A methionine sits on the face of a helix, flanked by lysines and an aspartate, with a pair of leucines further along. This mixture of oil and charge is our binding site, and it belongs to a DUF4219 domain-containing protein from the spider Araneus ventricosus.

Here is the target: MEFRAHVDKLLGASNWSKWKRQVELLLRHHDVRELISGDRVCPVLAEDATPEVTVLYEKSRKSFMKDDSLAQLALVGSMDDANVELTATCDSATSIWEKLLSVYEQSLTSRLAHGAVFPE

And here is our starting minibinder, 68 residues long: MSEEQRKRLAILIVRAAGYKEEVVEEIAELVAEYLRYIDVSQAISLIEYKVKKGIVDEEEFEEVLESL

Predicted complex (target, then binder):
């Protein structure tokens, strides 16, 4: 059964929380959420890899590149022009996500630091 | 959007994501299937921005736009 998540376009802080929830459901539905959590990273081939390890690496890298391209599209395809510009220099789904977090969720940390709060 | 148009757009998306030409076509075929299910106008905006930053070739982008 196909699940279809609705994702409104990200406008900024005003709808960040709603957008984040919607896009996380979309990414999870397509099994690419691990790219934004950082649990899944681009495979790296060891310098002394055997031919057998190299074949496995190439399969894993192709799967990663497809999923990263789709995750980037899902994120950016759900943004207004200002947010696309904000993230345009990012070259991975993870970096796009971290950029958005730094802009929209850093506000809580900044407010706590401004008010002399000491969370650890 | 036709299947040919989706594939040409997918190629630009994969290039915009920073992938080498040797894998672009293979990955783009996978991405093009996904484009059947989402609104691609935002993908065009992403590519346009990457063209303005010099990351994606303007001539290639304009050829794809003209094919639409």
């Amino acid at each position: 059964m196909e699940f279809r998540a609705h994702v409104d376009k990200l406008l900024g802080a005003s709808n960040w929380s709603k957008w984040k929830r919607q896009v996380e459901l979309l990414l999870r539905h397509h099994d690419v959420r691990e790219l934004i959590s950082g649990d899944r990273v681009c495979p790296v081939l060891a310098e002394d890899a055997t031919p057998e390890v190299t074949v496995l690496y190439e399969k894993s890298r192709k799967s990663f590149m497809k999923d990263d391209s789709l995750a980037q599209l899902a994120l950016v395809g759900s943004m207004d022009d200002a947010n696309v510009e904000l993230t345009a220099t990012c070259d991975s789904a993870t970096s796009i996500w971290e950029k958005l977090l730094s802009v929209y969720e850093q506000s809580l940390t900044s407010r706590l630091a401004h008010g002399a709060v000491f969370p650890e | 959007m036709s299947e040919e148009q989706r594939k040409r757009l997918a190629i630009l998306i994969v290039r915009a994501a920073g992938y080498k030409e040797e894998v672009v076509e293979e990955i783009a075929e996978l991405v093009a299937e996904y484009l059947r299910y989402i609104d691609v106008s935002q993908a065009i905006s992403l590519i346009e921005y990457k063209v303005k930053k010099g990351i994606v070739d303007e001539e290639e982008f304009e050829e794809v736009l003209e094919s639409l």

Every structure we discuss is predicted, and each mutation's effect is computed from the modelled interface rather than measured.

At the start, the binder's Tyr19, Val23 and Ile27 gather around that methionine, Met65. The binder's second helix runs along target Lys62, Lys66 and Leu70, while its third covers target Val76, Val84 and Ala88.

## Positions 19 and 20

We begin with p.Tyr19Lys and p.Lys20Pro, in the loop after the first helix, and the variant ranks far higher. The tyrosine's hydrogen bond to target Asp68 becomes a lysine salt bridge, and contact with target Met65 survives. Position 20, previously without a steady partner, now rests a proline against that methionine. Charge pairing and a stiffer loop could both contribute. We carry both mutations forward.

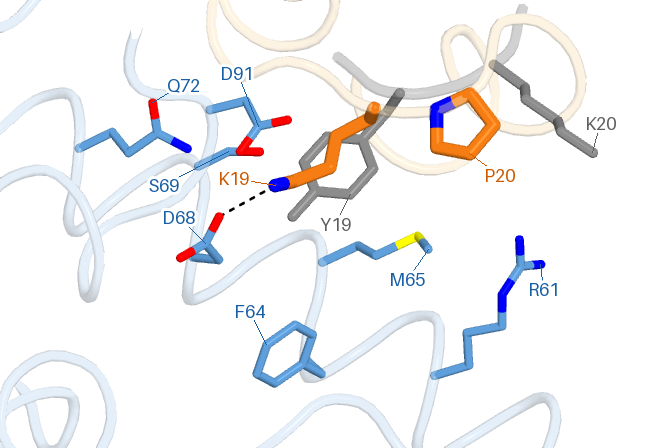
Here are p.Tyr19Lys and p.Lys20Pro, with old side chains gray, new ones orange, and target residues, including Met65 and Asp68, blue. The close-ups each come from a single predicted structure, whose polar contacts are dashed; the discussion ignores those that don't recur across predictions.

## Positions 34 and 42

Combining p.Tyr34Asp with p.Gln42Ile gives a poorer predicted binder. In the second helix, the aspartate keeps target Leu70, loses Met1 and pairs with Lys66. In the third, the isoleucine trades target Arg4 for Leu73. The new contacts look sensible, yet apparently fail to repay what is lost.

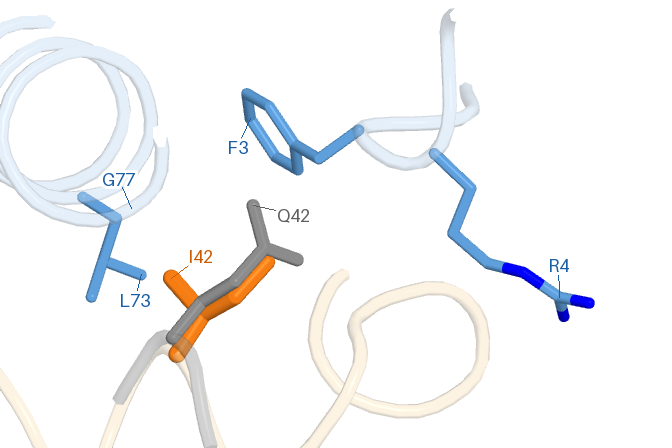
We see p.Gln42Ile with target Arg4, Leu73 and Gly77.

## Positions 34 and 46

With p.Tyr34Phe and p.Leu46Pro, the design ranks far lower. The phenylalanine holds target Leu70 but releases Met1, and the proline holds target Val76 but releases Leu73. Proline lacks the backbone hydrogen that a helix uses for bonding, so a disturbed third helix is a plausible cause.

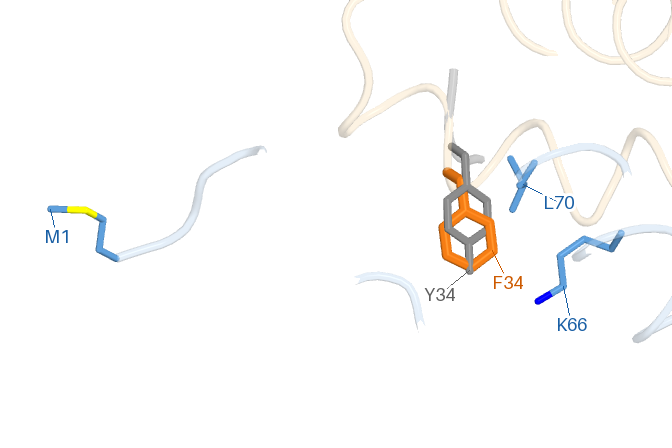
This is p.Tyr34Phe near target Met1, Lys66 and Leu70.

## Positions 14 and 37

The pair p.Val14Gly and p.Tyr37His is predicted to be very damaging. Position 14 loses its slight contact with target Ser69, while position 37 leaves target Met1 to hydrogen-bond with Arg4. Binder Ile27 also slips off target Lys62 and Met65. Glycine may loosen the first helix, although we cannot separate the two effects.

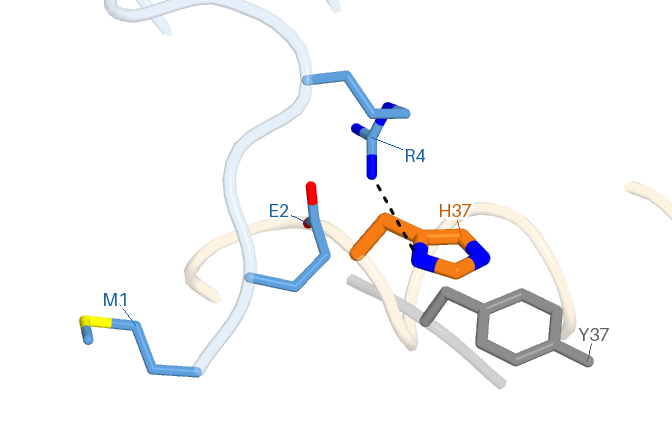
Target Met1, Glu2 and Arg4 accompany p.Tyr37His.

## Positions 26 and 38

Next come p.Glu26Tyr and p.Ile38Tyr, which together underperform badly in silico. The glutamate's salt bridge to target Lys62 disappears, as does the isoleucine's light touch on target Leu73. Neither tyrosine finds a steady partner, and the binder sits differently on the target, perhaps to accommodate the added bulk.

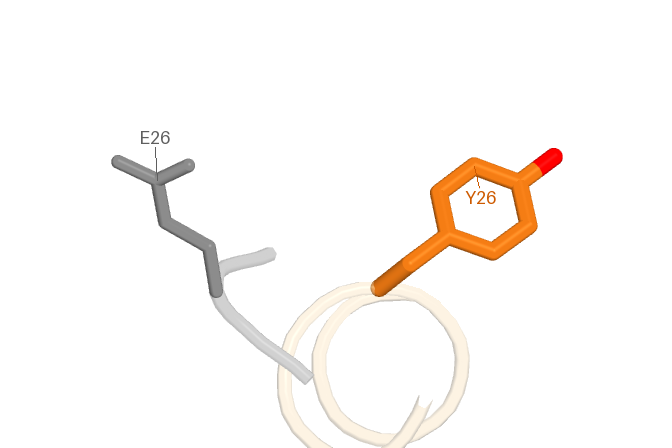
Here is p.Glu26Tyr, with the earlier binder superimposed on the variant's pose and no target residue close enough to draw.

## Position 34

On its own, p.Tyr34Gln is predicted to be tolerated, ranking about level with the best design so far. Where the tyrosine lies against target Met1 and Leu70, the glutamine only grazes that region. Meanwhile, binder Glu26 gains a salt bridge to target Lys66. The aromatic ring seems dispensable, but the mutation is not carried forward.

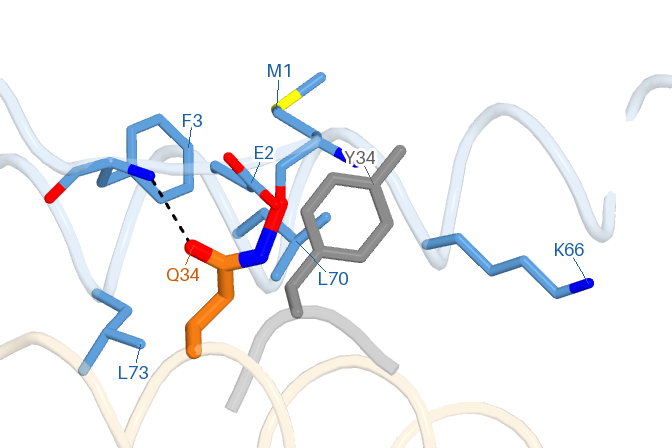
We see p.Tyr34Gln among target Met1, Glu2, Leu70 and Leu73.

## Position 46

The mutation p.Leu46Met leaves the ranking essentially unchanged. Methionine preserves the leucine's contacts with target Leu73 and Val76 and also reaches Gln72. Both side chains are hydrophobic and comfortable in a helix, which probably makes them interchangeable here. Leucine stays.

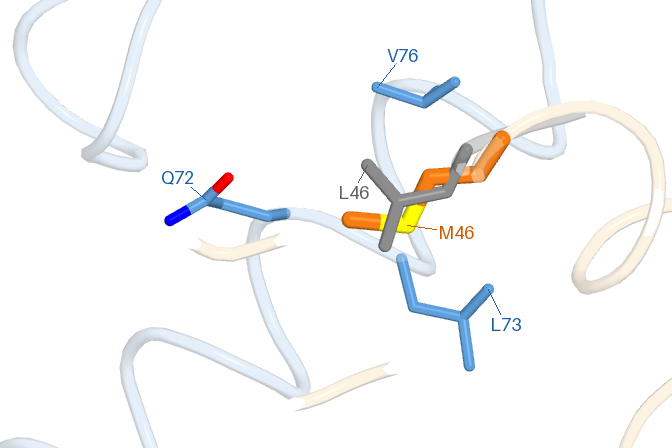
This is p.Leu46Met beside target Gln72, Leu73 and Val76.

## Positions 18 and 49

A variant carrying p.Gly18Pro and p.Tyr49Arg is a much poorer predicted binder. Beforehand, the loop glycine brushes target Asp91, and the tyrosine lies across target Val84 and Glu85. Afterwards, the binder cannot be placed reliably, so we have no new contacts to interpret. Proline may forbid a turn that glycine allows, or arginine may substitute poorly for the ring.

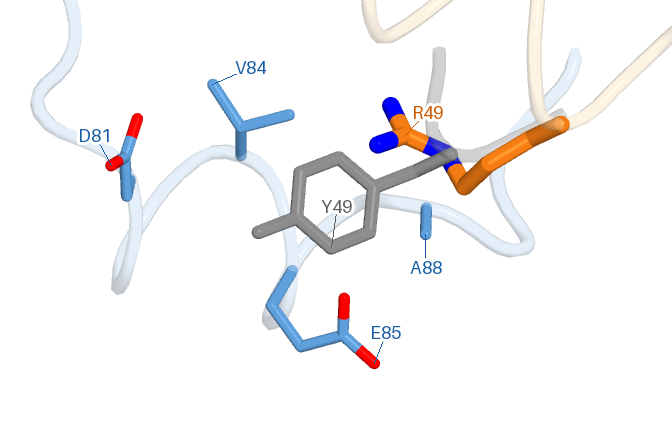
Target Asp81, Val84, Glu85 and Ala88 are drawn around p.Tyr49Arg.

## Positions 42 and 47

Introducing p.Gln42Lys and p.Ile47Val sends the design far down the ranking. The lysine keeps the glutamine's contact with target Gly77 but loses Arg4, possibly through repulsion between positive charges. Position 47 has no steady target contact in either form, so any effect there is probably within the binder's own fold.

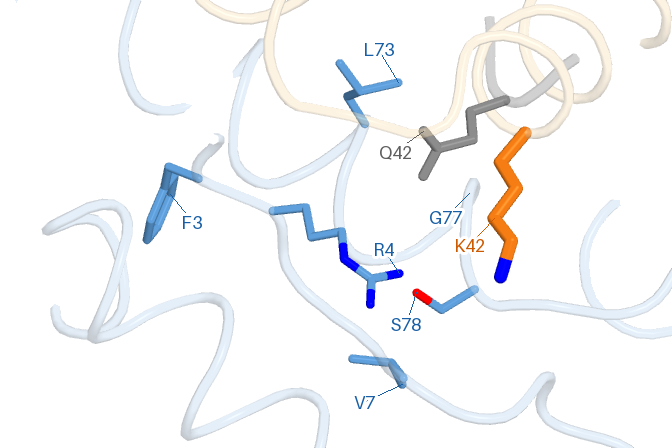
Here is p.Gln42Lys near target Arg4, Leu73 and Gly77.

## Position 46 again

The single mutation p.Leu46Val is predicted to be severely damaging. Valine retains target Val76 but exchanges Leu73 for Val84. Compared with leucine and methionine, it is shorter and branches right beside the backbone, which helices tend to disfavor. We can infer that this position needs reach or helix compatibility as well as hydrophobicity.

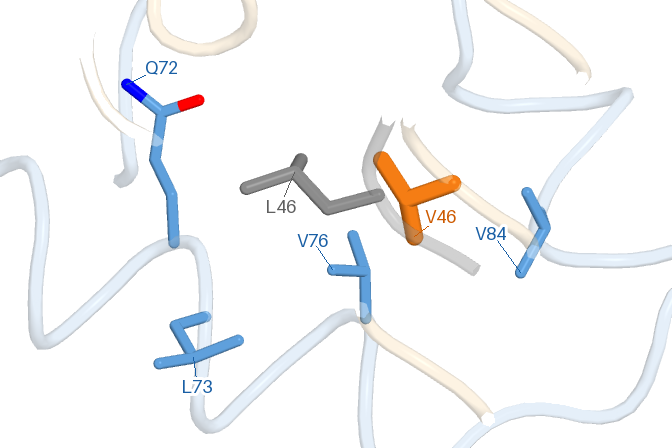
We see p.Leu46Val with target Leu73, Val76 and Val84.

## Positions 37 and 42

Together, p.Tyr37Trp and p.Gln42Lys rank lower than the best design so far. The tryptophan only skims target Met1 and Phe3, whereas the tyrosine sits against Met1. The lysine again loses target Arg4. Every replacement of binder Gln42 accompanies a decline, which suggests that glutamine matters, though a second mutation is always present.

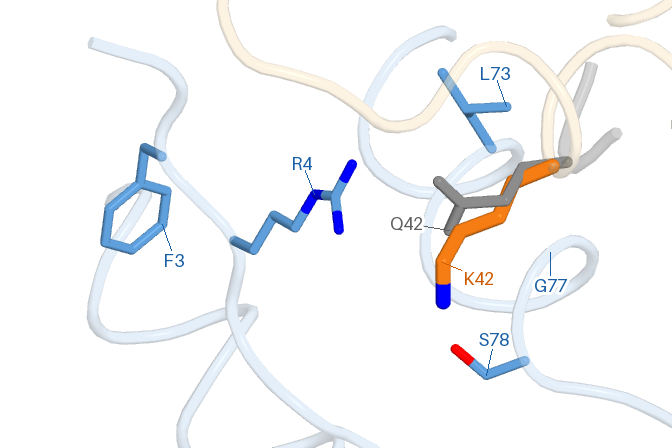
This view shows p.Gln42Lys with target Phe3, Arg4 and Gly77.

## Position 53

The variant with p.Lys53Gln outperforms the best design so far in silico. A lysine that hardly reaches target Thr89 gives way to a glutamine that hydrogen-bonds to the backbone of target Ala88, plausibly securing this edge of the interface. Elsewhere, binder Glu26 gains a salt bridge to target Lys66. Notice that binder Leu46 loses target Leu73 here, so that loss alone is unlikely to explain the valine result. We keep Gln53.

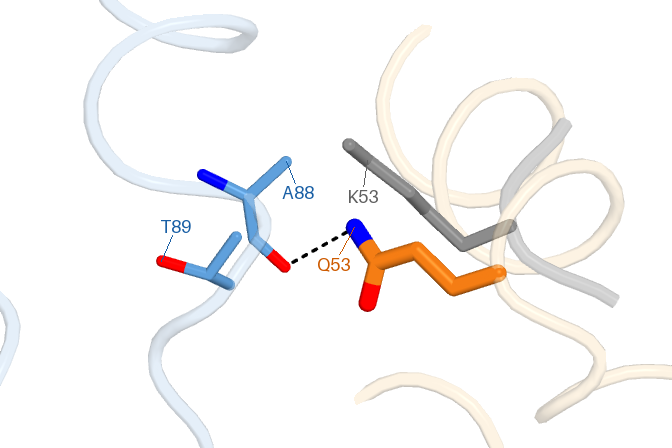
Here is p.Lys53Gln beside target Ala88 and Thr89.

## Positions 14 and 31

On this new background, p.Val14Asn with p.Val31Met ranks far lower. Both valines make only glancing contact with the target. The asparagine hydrogen-bonds to target Ser69 and the methionine presses against Ser69 and Leu70, while binder Glu26 and Leu30 lose target Lys66 and Leu70, respectively. Perhaps the valines support the packing between the binder's helices, where a polar or longer side chain fits poorly.

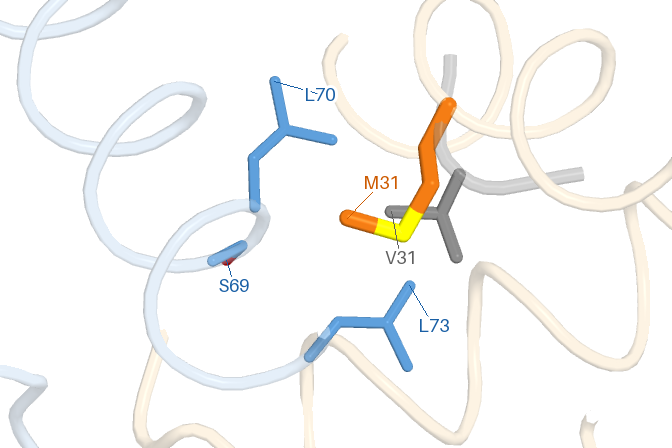
Target Ser69, Leu70 and Leu73 appear with p.Val31Met.

## Positions 19 and 27

Now take p.Lys19Arg and p.Ile27Phe, which yield a much poorer predicted binder. The arginine keeps the salt bridge to target Asp68 and adds hydrogen bonds to Ser69 and the Met65 backbone. The phenylalanine keeps target Met65 and Lys66 and adds Lys62. However, binder Ala17 loses its backbone hydrogen bond to target Gln72, and binder Glu22 its salt bridge to target Arg61. The larger side chains may win contacts at their neighbors' expense.

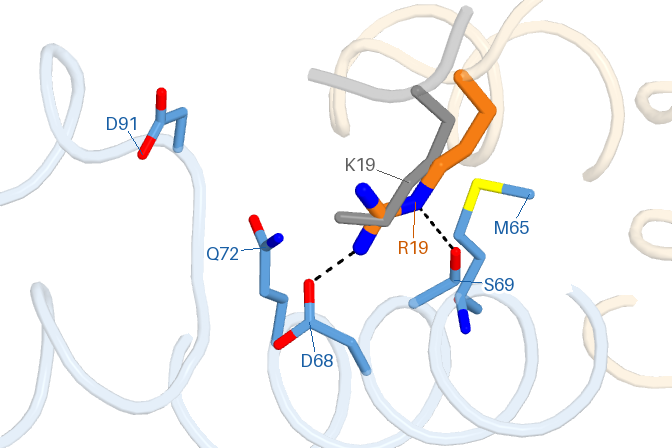
We see p.Lys19Arg with target Met65, Asp68 and Ser69.

## Positions 18 and 19

The loop mutations p.Gly18Tyr and p.Lys19Met are jointly predicted to be highly damaging. No dependable binding arrangement emerges, so we can only reason from chemistry. Methionine cannot reproduce the lysine's salt bridge to target Asp68, and tyrosine may crowd the space that glycine occupies near target Asp91.

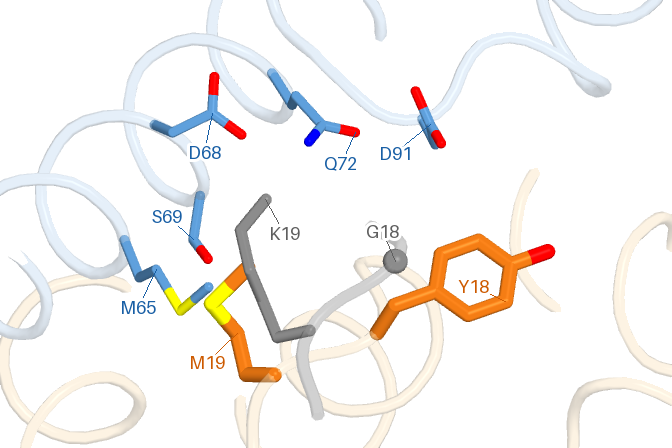
Here are p.Gly18Tyr and p.Lys19Met with target Met65, Asp68 and Asp91.

## Positions 17 and 34

With p.Ala17His and p.Tyr34Leu, the design underperforms by a wide margin in silico. In the best design so far, the alanine's backbone bonds to target Gln72 and the tyrosine touches target Leu70. The variant's placement is too uncertain for comparison. Since position 34 accepts glutamine, suspicion leans toward the bulky histidine, although that does not clear the leucine.

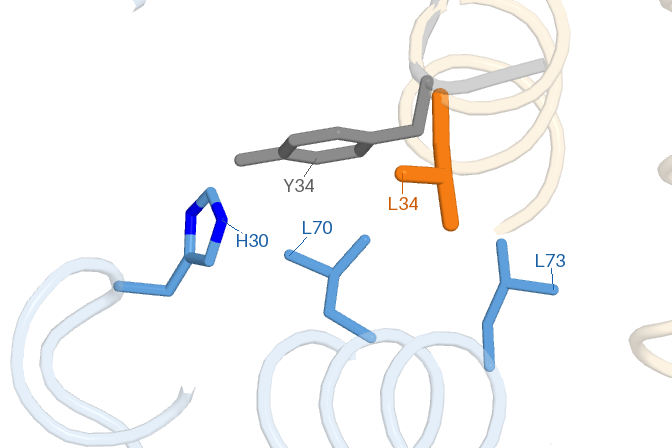
This is p.Tyr34Leu, superimposed on the earlier design's pose, with target His30, Leu70 and Leu73.

## Positions 30 and 45

The combination of p.Leu30His and p.Ser45Arg is predicted to be advantageous. Binder position 30 shifts from target Leu70 to Lys66. At position 45, the serine's hydrogen bond to target Asp81 becomes a salt bridge, and the long arginine also lies against target Val84. Nearby, binder Gln42 and Tyr49 gain hydrogen bonds to the target's Met79 backbone and Glu85, respectively. Arginine seems well suited to this acidic patch, but the credit belongs to the pair, and we keep both.

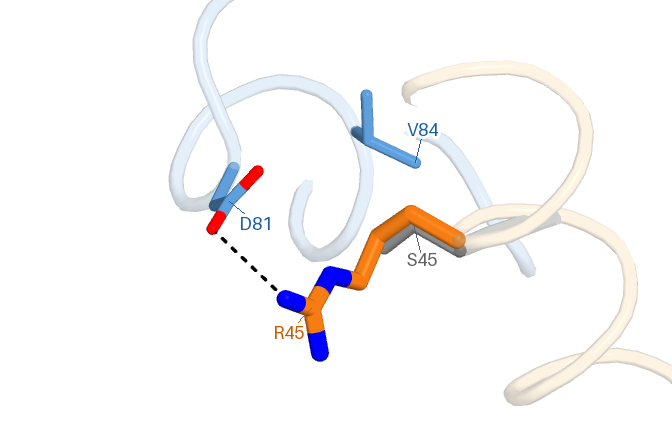
We see p.Ser45Arg beside target Asp81 and Val84.

## Positions 26 and 30

Applying p.Glu26Tyr and p.His30Glu produces a comparable predicted binder. Position 26 gives up its salt bridge to target Lys62 and lays a ring against Lys62 and Lys66. Position 30 gains a salt bridge to target Lys66 and touches Leu70, so one charge pair may compensate for the other. Tyr26 is acceptable in this setting, hinting that its earlier setback depends on Tyr38 or on the background. Neither mutation is retained.

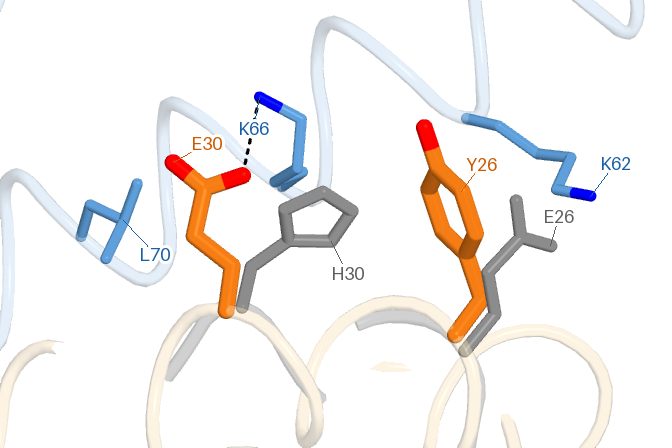
Here are p.Glu26Tyr and p.His30Glu with target Lys62, Lys66 and Leu70.

## What this target asks of a binder

The best design overall carries p.Tyr19Lys, p.Lys20Pro, p.Leu30His, p.Ser45Arg and p.Lys53Gln. It ranks far higher than the start, and its interface is predicted with confidence.

Its sequence is: MSEEQRKRLAILIVRAAGKPEEVVEEIAEHVAEYLRYIDVSQAIRLIEYKVKQGIVDEEEFEEVLESL

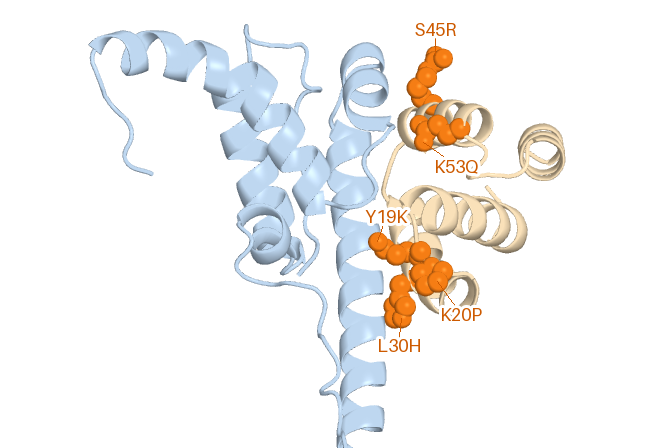
In the whole complex, the target is pale blue and the binder pale orange, with side chains that differ from the start as orange spheres.

So what do the predictions favor? Around target Met65 and Asp68, they favor a binder loop with lysine at 19 for charge pairing and proline at 20 for packing, a preference we know only as a pair. Along the second helix, binder Glu22 and Glu26 meet target Arg61 and Lys62, Ile27 covers target Met65 and Lys66, and binder His30 also touches Lys66. The binder's Ile13, Tyr34 and Ile38 surround target Leu73, with some latitude at position 34.

On the third helix, the predictions favor glutamine at 42, arginine at 45 facing target Asp81 (introduced alongside binder His30), and leucine or methionine at 46 over target Val76. Binder Tyr49 spans target Val84, Glu85 and Ala88, while binder Lys50 and Gln53 offer hydrogen bonds to the target's backbone. Gln53 is the only gain we can assign to a single mutation.

The predictions clearly disfavor valine at binder position 46. On the weaker evidence of paired mutations, they also discourage proline or glycine within the helices, lysine at 42, and extra bulk at 17 to 19, 27, 31 and 38. Throughout, they favor side chains that match the target's charges and exposed backbone while leaving the binder's helices and neighboring contacts largely intact.